The target is a CRM domain-containing protein.

Target sequence: MLSGKQKRFLRSMANGLQPIFQVGKGGVNENMVTQIAEALEVRELIKVSILQNCDENKDDVARALATGAKAQVVQVIGSVIVLYKESKENKEIKLP

Starting minibinder sequence: MSIHQRLFRQATRIARRMKRIRRRMREEGSTPELRRQMREALQQLNQVAQGLKEQGMYNQQFEFELQDFKRVLQ

Folding the sequences together gives this model.
């Protein structure tokens, strides 16, 4: 879906962001996916942190969130996941 | 669902409402009614911000978002 150029652009924008959601004990569930989808519709690009008490593999968490929220994984680095989804109502990010 | 997750969900829903109000202001003008609605939403967002600070989850991105909406009223 996203080109390599588009991912690099989004990663650059994401450097200025702070995590607004945390995945902890219990991992990924439907309520969490719903909240991520809602956040993406408002913000388009978000950071999600994975807490040390989360037993799930970080790549599996990223895949579950992205699949459930119909979003793209921009980056998985350390304990942070960057997700992108174009907003239907509030398009603000102009992809190259 | 943790208390900080509930607070972030509340903040997200308020931000959505505020973006809708700002869009209407751009389309219809900054009417007294739309300004009242934005002030009301900002009050609600400040209450959530206080909750996030108490949970140690208030951050710079949230602060920038809050200030951005405040500028709409200036």
């Amino acid at each position: 879906m996203l080109s390599g150029k588009q991912k690099r652009f989004l990663r650059s924008m994401a450097n200025g962001l702070q995590p607004i959601f945390q995945v902890g004990k219990g991992g990924v569930n439907e309520n969490m996916v719903t909240q991520i989808a809602e956040a993406l519709e408002v913000r388009e690009l978000i950071k999600v942190s994975i807490l040390q008490n989360c037993d799930e593999n970080k790549d599996d968490v990223a895949r579950a969130l992205a699949t459930g929220a119909k979003a793209q994984v921009v980056q998985v680095i350390g304990s942070v996941i960057v997700l992108y989804k174009e907003s239907k109502e509030n398009k603000e990010i102009k992809l190259p | 669902m943790s208390i900080h997750q509930r607070l972030f969900r509340q903040a997200t829903r308020i931000a959505r409402r505020m973006k809708r109000i700002r869009r209407r202001m751009r389309e219809e003008g900054s009417t007294p009614e739309l300004r009242r609605q934005m002030r009301e939403a900002l009050q609600q967002l400040n209450q959530v911000a206080q909750g996030l600070k108490e949970q140690g989850m208030y951050n710079q991105q949230f602060e920038f978002e809050l200030q951005d909406f405040k500028r709409v009223l200036q």

All structures and outcomes here are computed rather than measured, with each substitution's effect inferred from how a structure prediction rates the interface.

## Step 1: Position 23

Tyrosine in place of the binder's Arg23 is predicted to weaken binding. The arginine, on helix 1, hydrogen bonds to target Asn90, whereas the variant cannot be placed reliably on the target. The starting design remains the current lead.

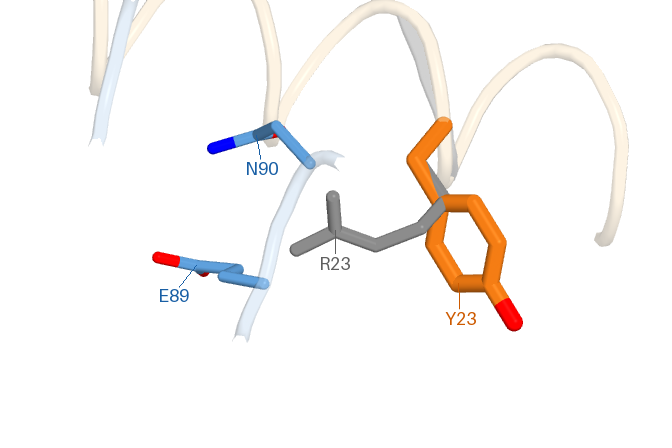
Tyrosine in place of Arg23, overlaid on the earlier pose near target Glu89 and Asn90, with the old side chain gray, the new one orange and target residues blue. These views use one predicted model apiece and draw its polar contacts as dashes; the text follows the consensus of the predictions, so the two can differ.

## Step 2: Positions 12 and 62

With asparagine in place of Thr12 and isoleucine in place of Phe62, predicted binding is stronger. Asn12 keeps threonine's contact with target Val42 and hydrogen bond to Arg43, but loses Ala39. Neither residue at position 62, on helix 3, touches the target steadily, while binder Asn59 and Gln61 gain contacts with target Ile20. Both substitutions enter the current lead, their contributions unresolved by this step.

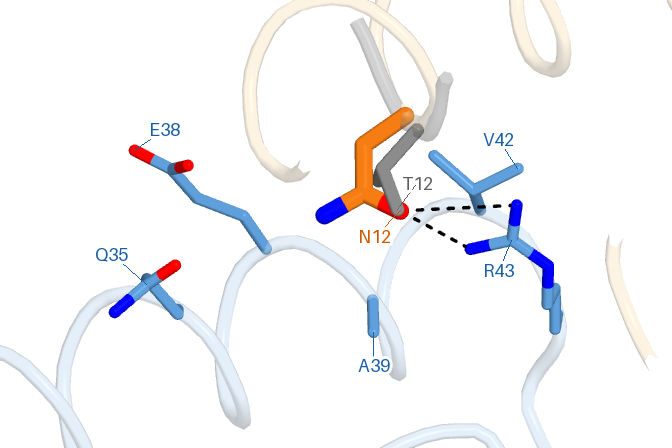
Asparagine in place of Thr12, near target Ala39, Val42 and Arg43.

## Step 3: Positions 19 and 65

Tyrosine in place of Lys19, together with glutamine in place of Glu65, is predicted to diminish binding sharply. The pair removes the charges behind two salt bridges, Lys19 to target Glu92 and Glu65 to target Arg43, and no dependable binding mode emerges. Either substitution could be responsible, and neither is kept.

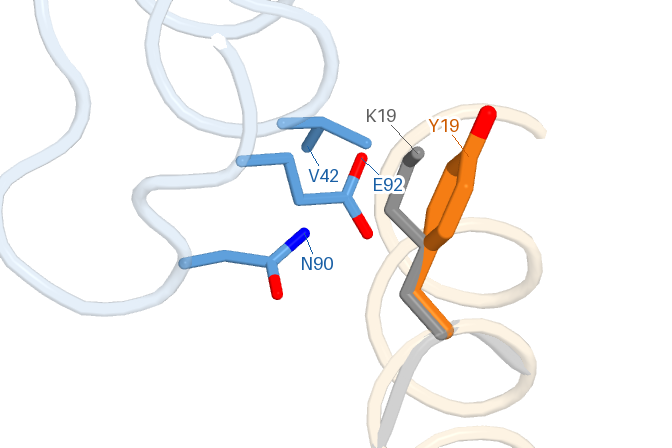
Tyrosine in place of Lys19, overlaid on the earlier pose near target Val42, Asn90 and Glu92.

## Step 4: Position 52

Methionine in place of Leu52 is predicted to boost binding and joins the current lead. Neither side chain at this helix 2 position makes lasting contact with the target, so the contacts do not explain the gain.

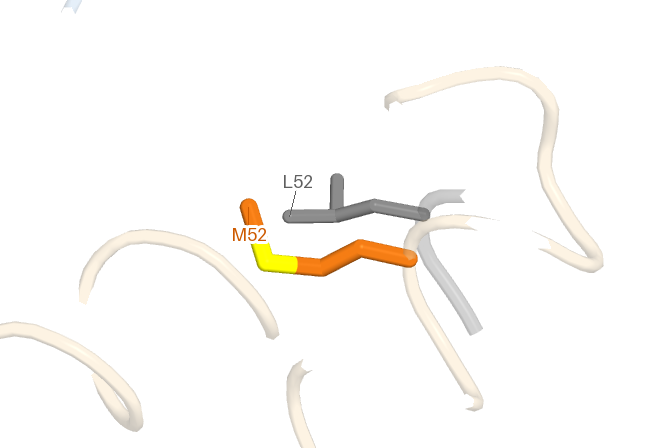
Methionine in place of Leu52, with no target residue close enough to draw.

## Step 5: Position 19

With tyrosine in place of Lys19, now alone, the modelled interaction gets stronger. The ring gives up the salt bridge to target Glu92 but lies against target Arg43 as well as Val42. Binder Arg26 takes over the pairing with Glu92, which may offset the loss. Tyr19 is carried forward, and suspicion for step 3 falls on Gln65, although position 52 also differs between those variants.

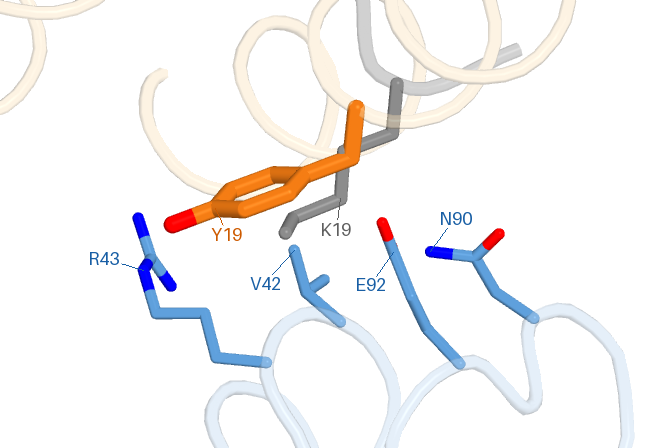
Tyrosine in place of Lys19, near target Val42, Arg43 and Glu92.

## Step 6: Position 62

Predicted binding is reduced with phenylalanine in place of Ile62. Isoleucine only grazes target Arg43, while the ring rests on target Ile20, and binder Glu65 gains packing against target Arg43. These added contacts do not account for the decline. The current lead keeps Ile62.

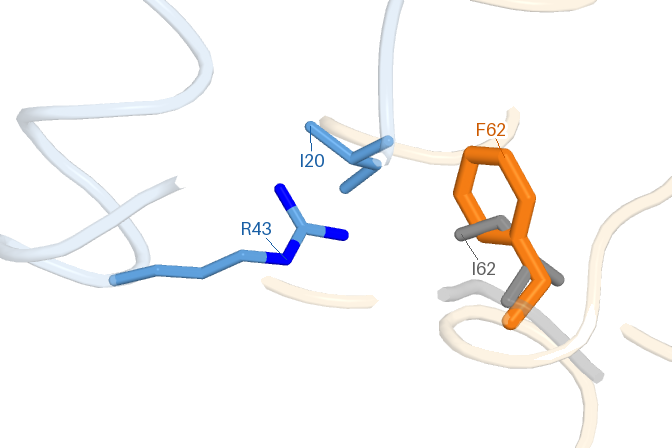
Phenylalanine in place of Ile62, near target Ile20 and Arg43.

## Step 7: Position 11

Tryptophan in place of Ala11 is predicted to weaken binding greatly and is set aside. The alanine, on helix 1, has no consistent target contact, and the variant's placement is uncertain. The bulky indole may fit poorly among the side chains of this particular design.

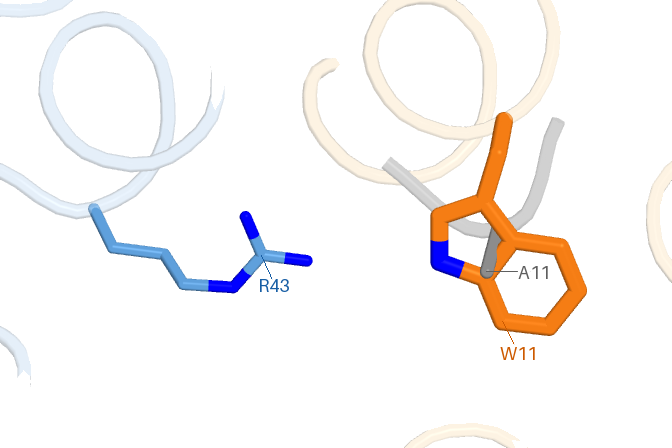
Tryptophan in place of Ala11, near target Arg43.

## Step 8: Position 61

With phenylalanine in place of Gln61, predicted binding is much weaker. The ring preserves packing against target Gln18 and Ile20 and adds Arg43, but hydrogen bonds to the target backbone at Gln18 and Pro19 disappear. This loop seems to need a polar partner on helix 3, so Gln61 stays.

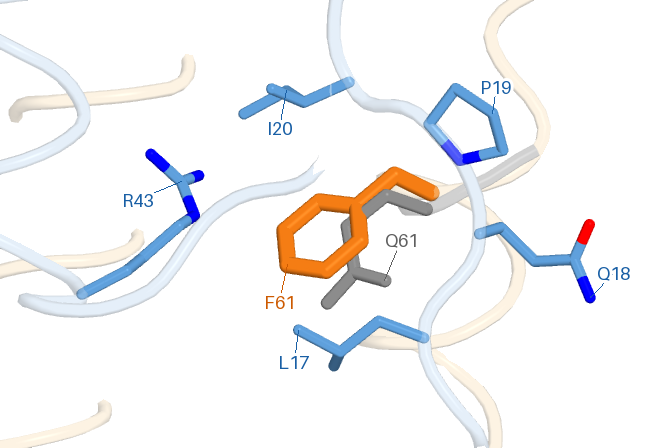
Phenylalanine in place of Gln61, near target Gln18, Pro19, Ile20 and Arg43.

## Step 9: Positions 12, 60 and 61

This step combines methionine in place of Asn12, leucine in place of Gln60 and isoleucine in place of Gln61, and the modelled interaction gets far weaker. In the current lead, Asn12 hydrogen bonds to target Arg43, Gln60 lies against target Gln18 and Pro19, and Gln61 bonds to that loop's backbone. The variant has no reliable pose and is dropped. Losing three hydrogen-bonding amides is a plausible cause, though no single substitution can be blamed.

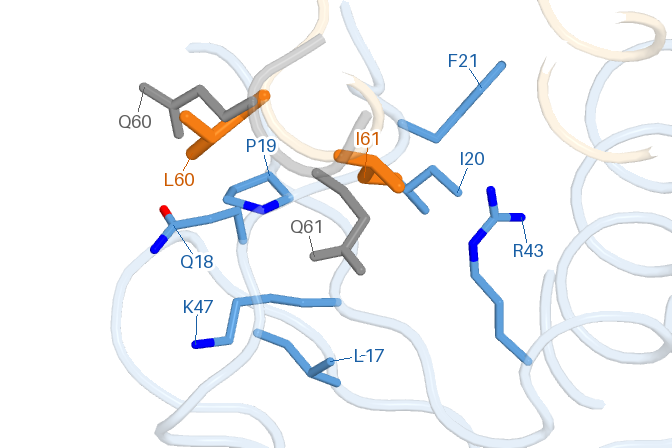
Isoleucine in place of Gln61 and leucine in place of Gln60, overlaid on the earlier pose near target Gln18, Pro19 and Ile20.

## Step 10: Position 65

Aspartate in place of Glu65 is predicted to diminish binding severely. Glutamate forms a salt bridge with target Arg43, and with aspartate the complex becomes uncertain. Aspartate has the same charge but is one methylene shorter, which suggests that reach matters. Glu65 is retained.

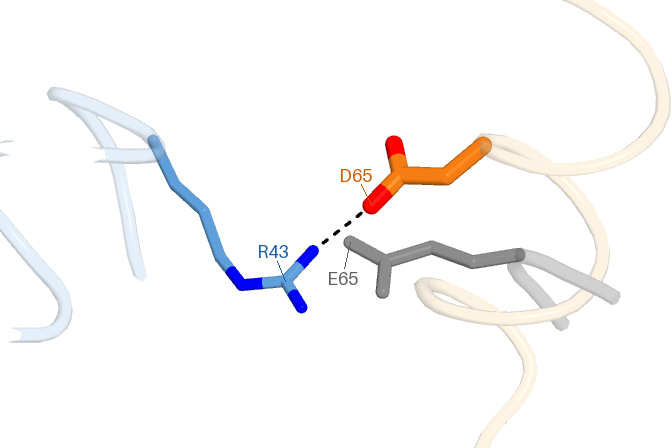
Aspartate in place of Glu65, near target Arg43.

## Step 11: Positions 11 and 62

With tryptophan in place of Ala11 and phenylalanine in place of Ile62, predicted binding is reduced. Trp11 brushes target Arg43 and Phe62 meets target Ile20, while Tyr19 shifts from target Arg43 to Asn90. The setback is milder than with tryptophan alone, hinting that Phe62 helps accommodate it, but the current lead stands.

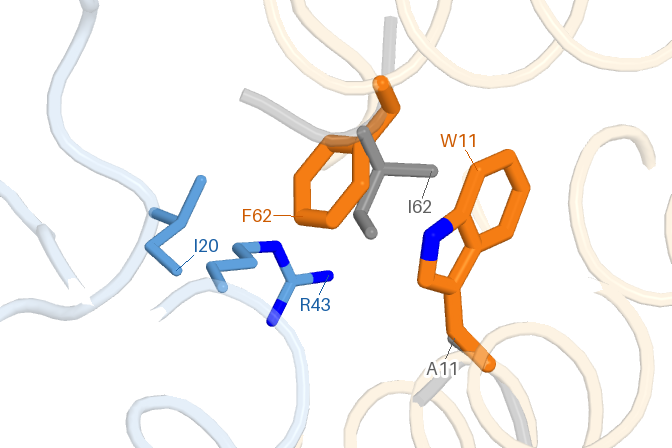
Phenylalanine in place of Ile62 and tryptophan in place of Ala11, near target Ile20 and Arg43.

## Step 12: Positions 9, 20 and 60

Glycine in place of Arg9, lysine in place of Arg20 and aspartate in place of Gln60 are together predicted to weaken binding. Glycine forfeits a salt bridge to target Glu38 and generally destabilizes helices. Position 20 remains in marginal contact, and Asp60 keeps target Gln18 but loses Pro19. The effects cannot be separated, and none of the three is kept.

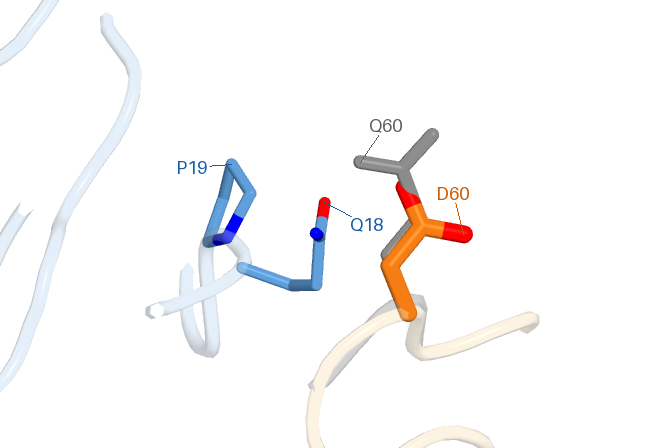
Aspartate in place of Gln60, near target Gln18 and Pro19.

## Step 13: Position 23

The modelled interaction gets much weaker with glutamate in place of Arg23. Arginine hydrogen bonds to target Asn90, whereas the variant finds no convincing pose. Repulsion from target Glu89 and Glu92 may contribute, and the result with neutral tyrosine in step 1 also fits a preference for positive charge. Arg23 stays.

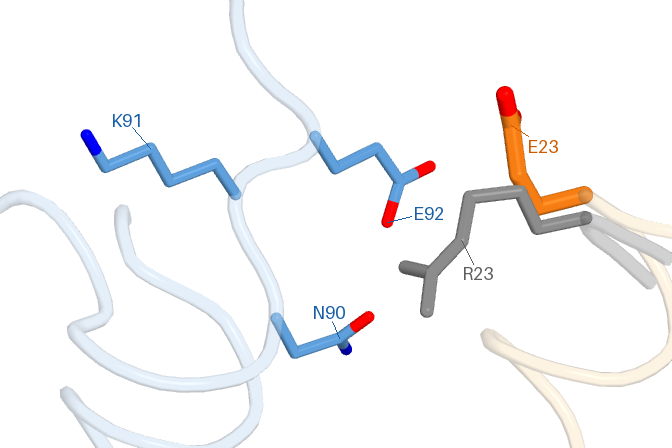
Glutamate in place of Arg23, near target Asn90, Lys91 and Glu92.

## Step 14: Position 8

Glutamine in place of Phe8 leaves predicted binding greatly reduced. The ring, on helix 1, nestles against target Ile20, Phe21 and Gln35, and without it the binder cannot be positioned with confidence. A smaller, polar amide probably covers this largely hydrophobic patch poorly. The current lead keeps Phe8.

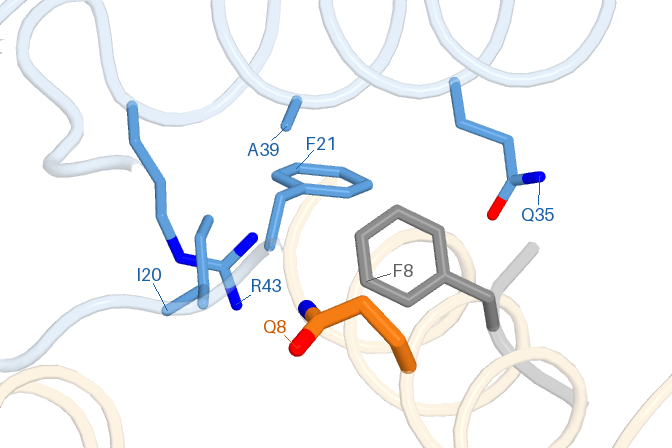
Glutamine in place of Phe8, near target Ile20, Phe21 and Gln35.

## Step 15: Positions 11, 19 and 62

Tryptophan in place of Ala11, lysine in place of Tyr19 and phenylalanine in place of Ile62 are jointly predicted to strengthen binding, and all enter the current lead. Where tyrosine leans on target Val42 and Arg43, lysine contacts Val42 and Asn90, hydrogen bonds to the Val42 backbone and forms a salt bridge with Glu92. Phe62 rests on target Ile20, Trp11 skims target Arg43, and Arg23 loses its bond to target Asn90.

Only Lys19 distinguishes this variant from that of step 11, so lysine is favored alongside Trp11 and Phe62. Step 5 favors tyrosine alongside Ala11 and Ile62: the better residue depends on the rest of the binder.

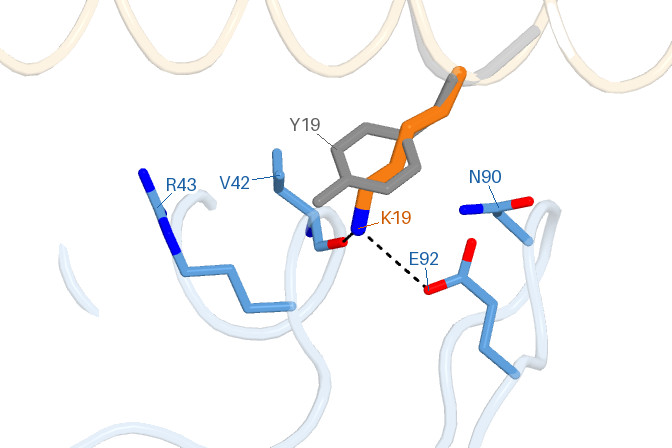
Lysine in place of Tyr19, with the old binder overlaid on the new pose near target Val42, Arg43, Asn90 and Glu92.

## Step 16: Position 43

Predicted binding is essentially unchanged with arginine in place of the binder's Gln43. Neither residue at this helix 2 position engages the target steadily, consistent with the neutral result. The substitution is not adopted.

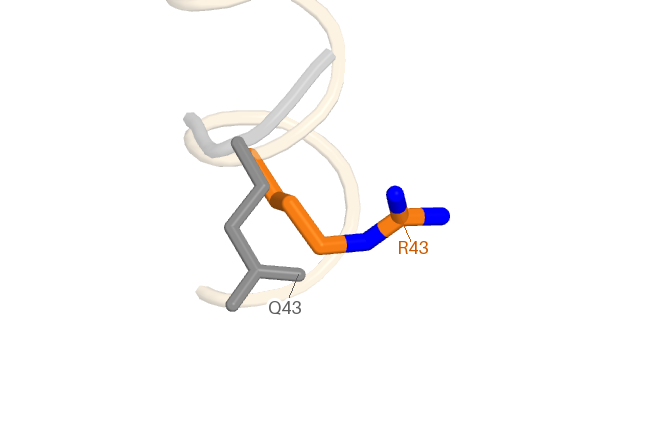
Arginine in place of binder Gln43, with no target residue close enough to draw.

## Step 17: Position 12

With threonine in place of Asn12, predicted binding is far weaker. Threonine sits against target Glu38, and the hydrogen bond to target Arg43 is lost, as is binder Glu65's packing against that arginine. Threonine does make this bond in the starting design, so asparagine's advantage may lie in its geometry in the present setting. Asn12 is retained.

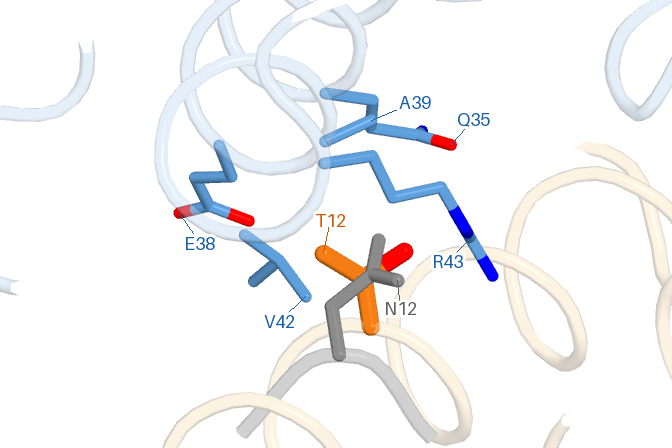
Threonine in place of Asn12, near target Glu38, Val42 and Arg43.

## Step 18: Position 62

Tyrosine in place of Phe62 leaves predicted binding about the same. Both rings lie against target Ile20, and tyrosine adds a hydrogen bond to its backbone. That bond may only repay the cost of stripping water from the hydroxyl. The current lead keeps Phe62.

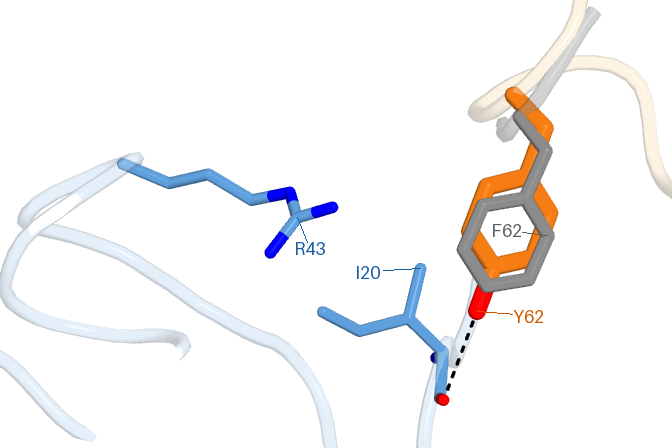
Tyrosine in place of Phe62, near target Ile20 and Arg43.

## What the predictions favor

The best design overall is that of step 15: MSIHQRLFRQWNRIARRMKRIRRRMREEGSTPELRRQMREALQQLNQVAQGMKEQGMYNQQFEFELQDFKRVLQ

It differs from the start by Trp11, Asn12 and Met52, and has a confidently modelled interface with much stronger predicted binding.

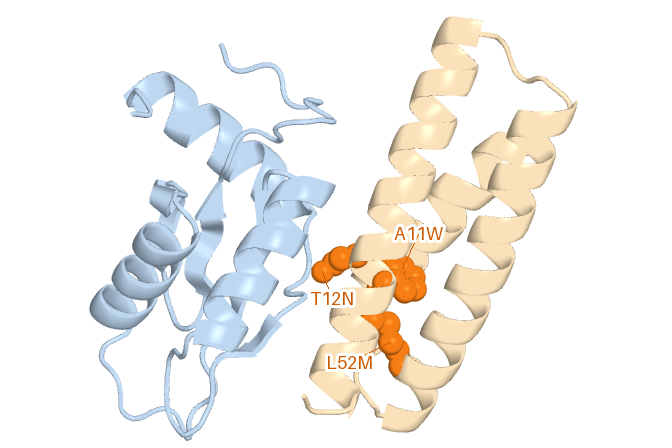
The final complex, with the target pale blue, the binder pale orange and side chains that differ from the start shown as orange spheres.

The predictions favor an aromatic ring at binder position 8, covering target Ile20, Phe21, Gln35 and Ala39, supported by well-placed polar groups. Target Arg43 is best met by asparagine at position 12 and glutamate at 65, and the target backbone at Gln18 and Pro19 by binder Gln61 and Asn59. Along helix 1, positive side chains match the target's acids: Arg9 pairs with target Glu38, Arg16 and Arg20 with target Glu89, and Lys19 and Arg22 with target Glu92.

Binder positions 11, 19 and 62 are best chosen together, with tryptophan favored in the company of Lys19 and either phenylalanine or tyrosine at 62. The predictions argue against trading Phe8 for a polar amide, making position 61 hydrophobic, shortening Glu65, returning to threonine at 12, or removing the positive charge at 23.